# A minibinder on the strand edge of a homing endonuclease

Target, a LAGLIDADG homing endonuclease domain-containing protein from Halimedineae: MIKKIPEKHGYYITGFTDGEGSFNISFRKRNDYLIGWKVTPCFNISQDEREILAWIKNILKCGTIRFRKDGVWMFEVNNQKALNQIILPFFDRFRFLSKKKKLQYQKFVNY

Starting binder, 82 residues: PDYSGLLSEEQQEQAYARALARARRRGARSYSALYAIMKDELLTAIAKARGRKDEVILSFDEVKLFYELLRELARRLDAEIN

Co-folded model of the target and the binder:
């Protein structure tokens, strides 16, 4: 799957993620747990326009897009299978150039 | 440490007050129970401060600050209950 992505699209997405993307930790309260919060690593890209996020989702074949109340669109991957089988291999092939994002990504991989 | 990126001092005290009230209502005394109550109140407060109900997304630096704050407030709660 990762091998099918053209290099120009791969490095474009990585460059875009260098500026607009983030590797974070999601705490999510479960409706069936009154005192529990599920903790998962997540990958997200925020953008004012949905179209570029829809294109990224189509290239990666994973993730969801939602509109935040503050007026920003967000592409998210917090499914563990997608993170391990798509996101990590993608950024291992199409590596970040900025020192900040490289460090953030390494922390995410080692989480 | 400066926790203002997570919650204002007022919001921290409000979350603590809610945790204390809940701990007293439940008769919670063990550290693990008090820690869980404090964690839930802190995450709920952060979610509310960020306009969310059931989700908090934190950077790795924010996660470090969150657990430092949680430990500080959970120890305070433990001392006040016990």
């Amino acid at each position: 799957m990762i091998k099918k992505i053209p290099e120009k699209h791969g490095y474009y997405i990585t460059g875009f993620t260098d500026g607009e993307g983030s590797f974070n930790i999601s705490f999510r309260k479960r409706n069936d747990y009154l005192i529990g919060w599920k903790v998962t690593p997540c990958f997200n890209i925020s953008q004012d326009e949905r179209e570029i996020l829809a294109w990224i989702k189509n290239i990666l074949k994973c993730g969801t897009i939602r509109f935040r109340k503050d007026g920003v669109w967000m592409f998210e991957v917090n499914n563990q299978k997608a993170l391990n089988q798509i996101i990590l291999p993608f950024f291992d092939r199409f590596r970040f150039l900025s020192k900040k994002k490289k460090l953030q990504y390494q922390k995410f991989v080692n989480y | 440490p400066d926790y203002s990126g997570l919650l204002s001092e007022e919001q921290q005290e409000q979350a603590y007050a809610r945790a204390l009230a809940r701990a007293r209502r439940r008769g919670a005394r063990s550290y693990s129970a008090l820690y869980a109550i404090m964690k839930d109140e802190l995450l709920t407060a952060i979610a509310k401060a960020r306009g969310r109900k059931d989700e908090v997304i934190l950077s790795f630096d924010e996660v470090k600050l969150f657990y430092e704050l949680l430990r500080e407030l959970a120890r305070r709660l433990d001392a006040e209950i016990n």

The site centred on a target strand running from Asn24 to Lys29. Binder residues Asp54, Val56 and Leu58 paired with it through backbone hydrogen bonds. The binder's second helix lay against target Phe27 and Trp37, and its third against target Ile25, Phe27, Lys107, Phe108 and Tyr111.

All structures and binding effects here came from prediction, so they are plausible estimates rather than measurements. Each mutant carried several swaps in the binder and was compared with the reference, the best design up to that point.

## The aromatic patch and the paired strands

The first mutant was Leu43Ala + Gly51Ala + Val63Lys. Leu43 had rested on target Phe27 and Trp37, Val63 on target Ile25 and Phe27, and Gly51 had grazed target Lys69. Predicted affinity fell sharply, and the binder could not be placed reliably. Shrinking one hydrophobic contact while putting a charge into another probably undermined the nonpolar core.

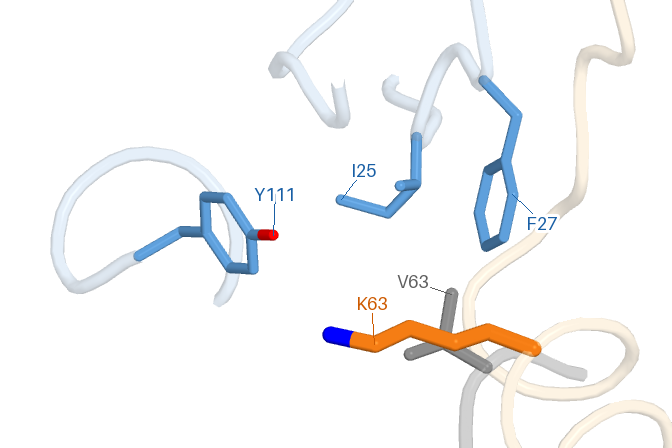
Val63Lys near target Ile25, Phe27 and Tyr111, with the old side chain in gray, the new in orange and target residues in blue. Dashes in these pictures mark polar contacts in a single prediction; the text counts only contacts that most of the models share.

In Thr44Ile + Ile57His + Leu58Thr, the old threonine had skimmed target Lys29 and Trp37, while Ile57 lay on target Asn24 and Leu58 on target Phe27. This was a poorer predicted binder. His57 hydrogen-bonded to Asn24 and Thr58 added a bond to the target backbone at Ile25, but binder Val63 lost touch with Phe27. The polar bonds apparently did not repay the reduced hydrophobic cover.

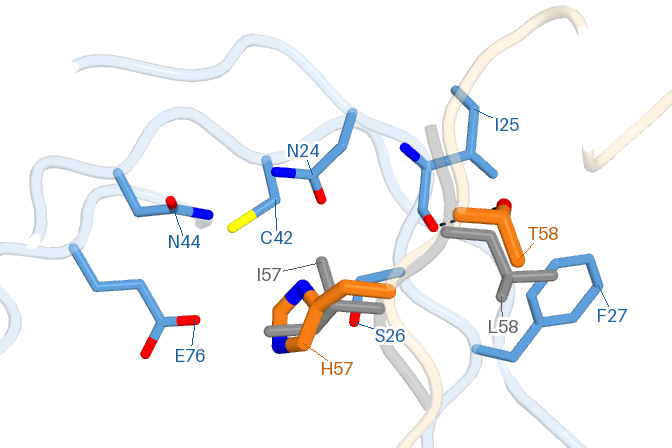
Ile57His and Leu58Thr beside target Asn24, Ile25 and Phe27.

Arg26Glu + Asp40Ser + Phe60Ile changed all three helices. Arg26 had no lasting target contact, Asp40 formed a salt bridge with target Lys29 and a hydrogen bond to Trp37, and Phe60 sat among target Ile25, Lys107, Phe108 and Tyr111. Predicted affinity rose, and the mutant became the reference. Ser40 gave up both polar bonds, but Ile60 kept the ring's partners and added target Gln104, while binder Val63 reached Tyr111. The compact isoleucine may have seated the third helix better, although no swap was tested alone.

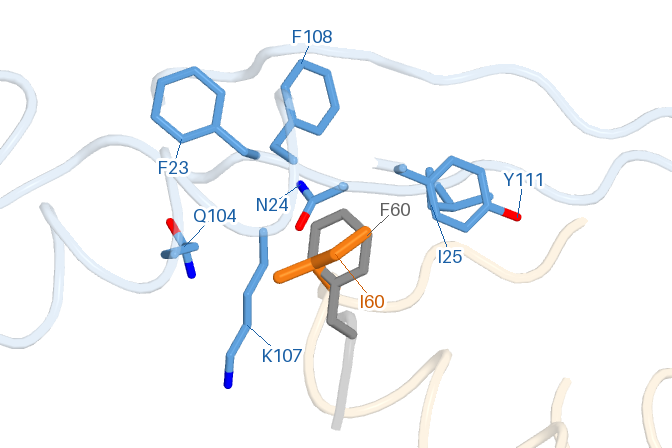
Phe60Ile among target Ile25, Gln104, Lys107, Phe108 and Tyr111.

## The charged rim and the adjoining core

Glu55Ala + Asp61Tyr replaced two acids, which in the new reference formed salt bridges with target Arg28 and Lys107, respectively. The result was a poorer predicted binder. Ala55 still touched Arg28, but Tyr61 found no stable partner. Losing the charge pairs was the likely cost.

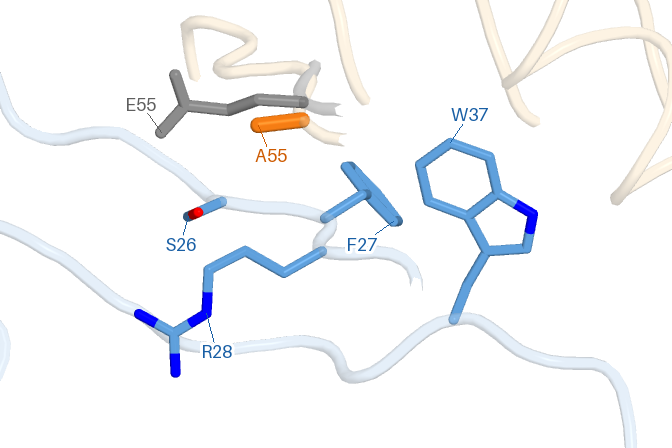
Glu55Ala beside target Ser26, Phe27, Arg28 and Trp37.

Leu58His + Asp61Glu altered the leucine on target Phe27 and the aspartate paired with target Lys107. Predicted affinity dropped steeply. His58 kept the backbone bond and the Phe27 contact, but its polar ring was probably ill suited to that surface. Glu61 only brushed target Gln104 and Lys107, so preserving the charge had not preserved the salt bridge.

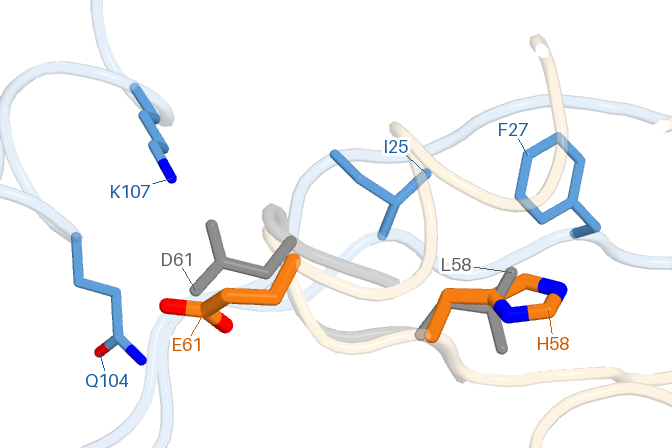
Leu58His and Asp61Glu with target Ile25, Phe27, Gln104 and Lys107.

Both leucines replaced in Leu43Arg + Leu58Glu had covered target Phe27, and Leu43 also met target Trp37. The mutant was a far poorer predicted binder, with no dependable binding arrangement. Charged groups are costly to strip of water, which probably made them bad partners for this patch.

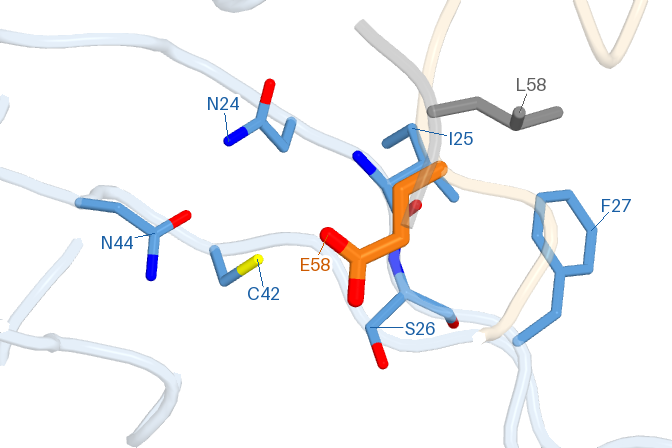
Leu58Glu, laid onto the reference pose, near target Asn24, Ile25 and Phe27.

Next came Arg22Lys + Val63Ala + Tyr67Phe. Arg22 had made no persistent target contact, Val63 touched target Ile25 and Tyr111, and Tyr67 leaned on target Phe27. Predicted affinity was essentially unchanged, and the reference stayed. Ala63 and Phe67 kept those partners, and binder Asp61 settled against target Lys107. Neither the valine's branches nor the tyrosine's hydroxyl seemed essential.

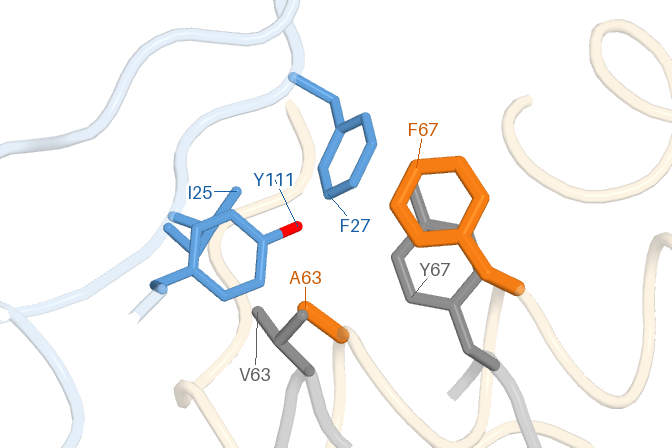
Val63Ala and Tyr67Phe against target Ile25, Phe27 and Tyr111.

Glu55Tyr + Asp61Ala + Val63Leu revisited the acids paired with target Arg28 and Lys107, along with the valine on target Ile25 and Tyr111. Predicted affinity fell. Tyr55 lay across target Ser26 and Arg28, and Leu63 extended to target Phe27, but Ala61 lost contact. The added packing seemingly could not replace the salt bridges.

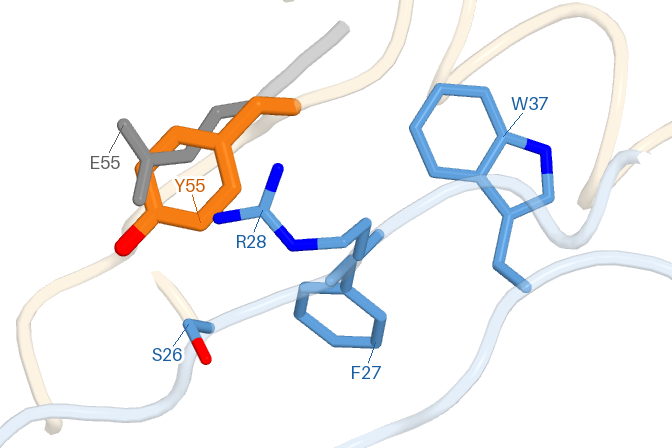
Glu55Tyr with target Ser26, Phe27, Arg28 and Trp37.

## The strand and its flanking helices

In Val56Leu + Leu58Met + Ile60Tyr, the original side chains had touched target Trp37, target Phe27 and the pocket between target Ile25 and Phe108, respectively. A much poorer predicted binder resulted. The backbone pairing survived and Met58 still met Phe27, but Leu56 lost Trp37, and Tyr60 retained only target Lys107 and Tyr111. The large, polar-tipped ring probably fitted the pocket badly.

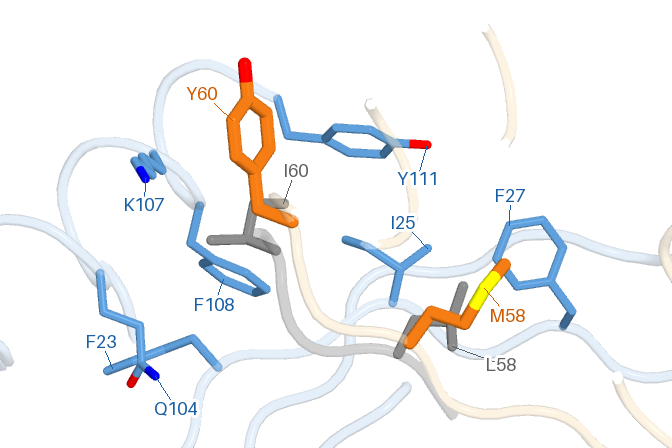
Ile60Tyr and Leu58Met near target Ile25, Phe27, Lys107, Phe108 and Tyr111.

Leu43Ile + Ala47Glu + Glu55Trp changed the leucine on target Phe27 and Trp37, an alanine at the edge of Trp37, and the acid paired with target Arg28. Predicted affinity fell heavily. Ile43 kept its partners, Glu47 pressed on Trp37, and binder Ser40 gained a hydrogen bond to the target backbone at Ile35. Trp55 made only glancing contacts. The lost salt bridge and an acid against an aromatic ring may both have contributed.

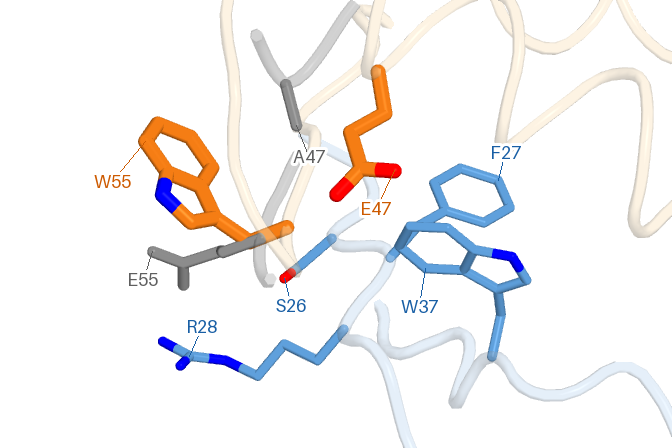
Glu55Trp and Ala47Glu around target Phe27, Arg28 and Trp37.

Before Ser40Asn + Val63Ala + Glu72Arg, Ser40 had grazed target Trp37, Val63 had met target Ile25 and Tyr111, and Glu72 had no regular partner. Predicted affinity held about level, so the reference was kept. Asn40 hydrogen-bonded to Trp37 and the target backbone at Leu34, while Ala63 kept only Ile25. Such peripheral bonds may do little more than replace bonds to water.

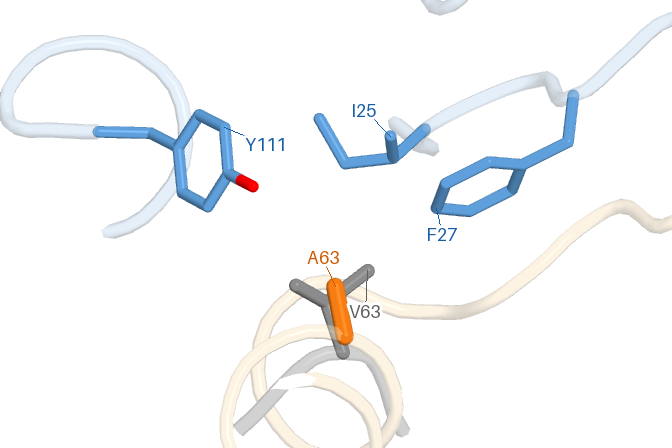
Val63Ala facing target Ile25, Phe27 and Tyr111.

Ile57Met + Val63Ala combined a swap at the isoleucine on target Asn24 with one at the valine on target Ile25 and Tyr111. This was a better predicted binder and became the reference. Ala63 kept both partners, and Met57 ranged lightly over the target sheet, including Asn24, Ser26, Asn44 and Met74. Binder Glu55 gained a salt bridge to target Arg66, though it also neared the like-charged target Glu76. Since earlier mutants containing Val63Ala had been neutral, the long, flexible methionine was the likelier contributor.

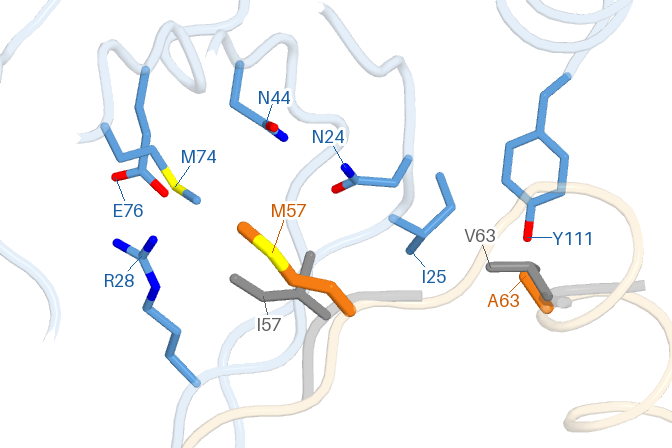
Ile57Met and Val63Ala with target Asn24, Ile25, Asn44, Met74 and Tyr111.

## The helical pocket, the loop and the second helix

Arg52Gln + Met57Ile + Ile60Phe replaced an arginine close to target Arg68 and restored the starting residues on the target sheet and in the Ile25 pocket. Predicted affinity fell a long way. Gln52 removed the repulsion, but Ile57 touched only target Asn24. Phe60 exchanged target Lys107 for Phe23, and binder Ala63 lost target Tyr111. This supported Met57 and Ile60 as a pair without separating their effects.

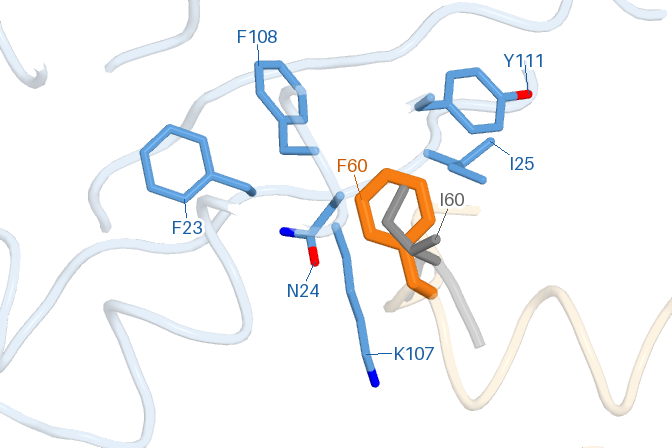
Ile60Phe among target Phe23, Ile25, Lys107, Phe108 and Tyr111.

Leu43Arg + Ala63Ser acted on the leucine against target Phe27 and Trp37 and the alanine against target Ile25 and Tyr111. It was a far poorer predicted binder, and its position on the target became uncertain. As in the earlier Leu43Arg mutant, charge in the aromatic patch was a likely cause, though the serine's polarity may have added to it.

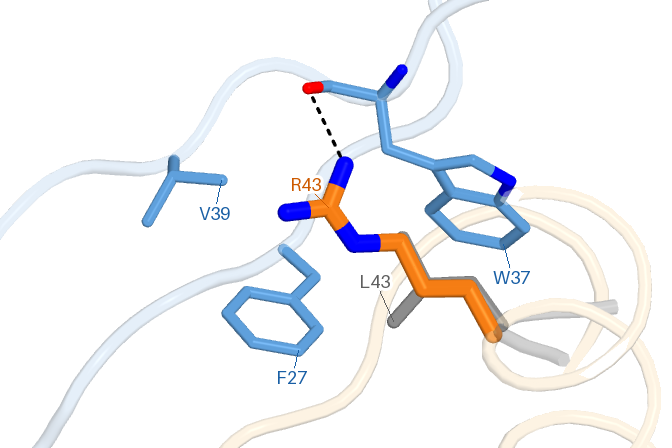
Leu43Arg beside target Phe27, Trp37 and Val39.

Ser59Glu + Ile60Leu + Asp61Arg changed consecutive residues. Ser59 had brushed target Asn24, Ile60 occupied the pocket, and Asp61 paired with target Lys107. Predicted affinity plunged, and no trustworthy complex emerged. Arginine would be expected to repel Lys107, so the loss could not be pinned on leucine's different shape.

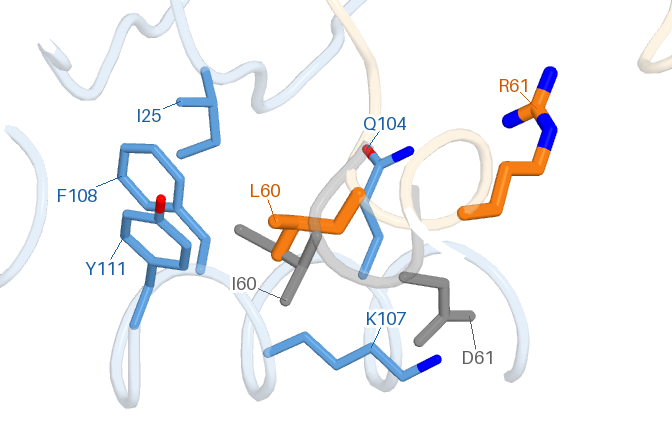
Ile60Leu and Asp61Arg near target Ile25, Gln104, Lys107, Phe108 and Tyr111.

In Asp54Ala + Ile60Tyr + Asp61Glu, the old residues had rested on target Lys29, filled the pocket and paired with target Lys107, respectively. Again the predicted binder was much poorer. Ala54 kept only its backbone bond, Tyr60 touched only Lys107, and Glu61 had no steady partner. Binder Glu55 also lost its bridge to target Arg66. Tyrosine again appeared to misfit the pocket, and glutamate to miss the lysine.

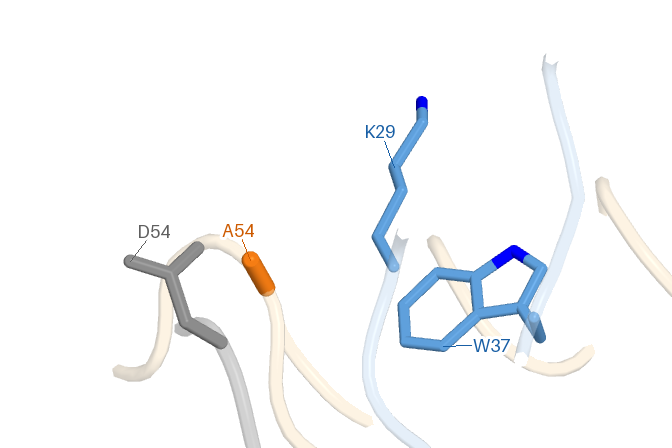
Asp54Ala beside target Lys29 and Trp37.

Lys39Phe + Arg52Asp + Lys53Glu replaced three basic residues. Binder Lys39 had grazed target Val39, Arg52 lay near target Arg68, and Lys53 skimmed target Trp37. Predicted affinity rose, making this the reference. Phe39 nestled against target Phe27, Ile35 and Trp37, and binder Ala36 also reached Ile35. Asp52 formed a salt bridge with target Lys69, while Glu53 stayed marginal. A wider hydrophobic patch and better charge matching were both plausible reasons.

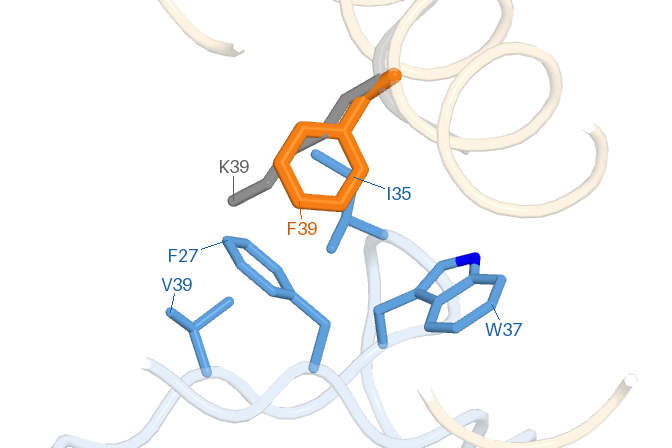
Lys39Phe with target Phe27, Ile35, Trp37 and Val39.

## What the target asked of a binder

That last mutant was the best overall, a far better predicted binder than the start, with a confidently modelled interface. It carried Arg26Glu + Lys39Phe + Asp40Ser + Arg52Asp + Lys53Glu + Ile57Met + Phe60Ile + Val63Ala.

Final binder: PDYSGLLSEEQQEQAYARALARARREGARSYSALYAIMFSELLTAIAKARGDEDEVMLSIDEAKLFYELLRELARRLDAEIN

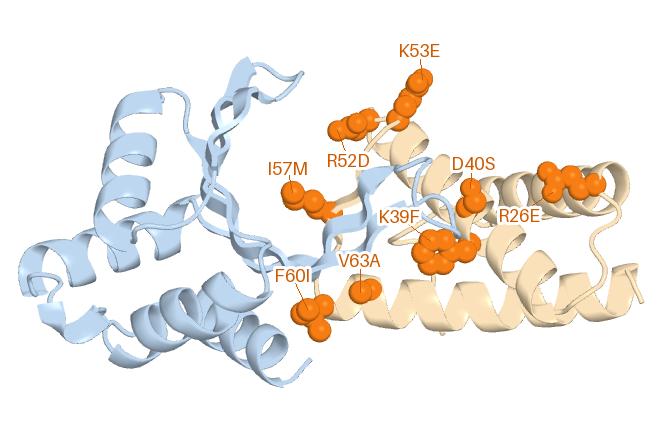
The final complex, with the target in pale blue, the binder in pale orange and side chains differing from the start as orange spheres.

The predictions favored backbone pairing from binder positions 54, 56 and 58, with nonpolar cover over target Phe27 and Trp37 supplied chiefly by binder Phe39, Leu43 and Leu58. They preferred methionine at binder position 57, across the target sheet, and isoleucine at 60, between target Ile25 and Phe108. Alanine sufficed at binder position 63, and either aromatic residue tried seemed acceptable at 67.

Around this core, they favored acids facing the target's basic residues: binder Asp52 for Lys69, Glu55 for Arg28 and Arg66, and Asp61 for Lys107. They argued against charged or polar side chains at binder positions 43 and 58, tyrosine at 60, and replacing Glu55 or Asp61, even with glutamate in the latter case. Because swaps always came in groups, these preferences remained inferences from the pattern across mutants.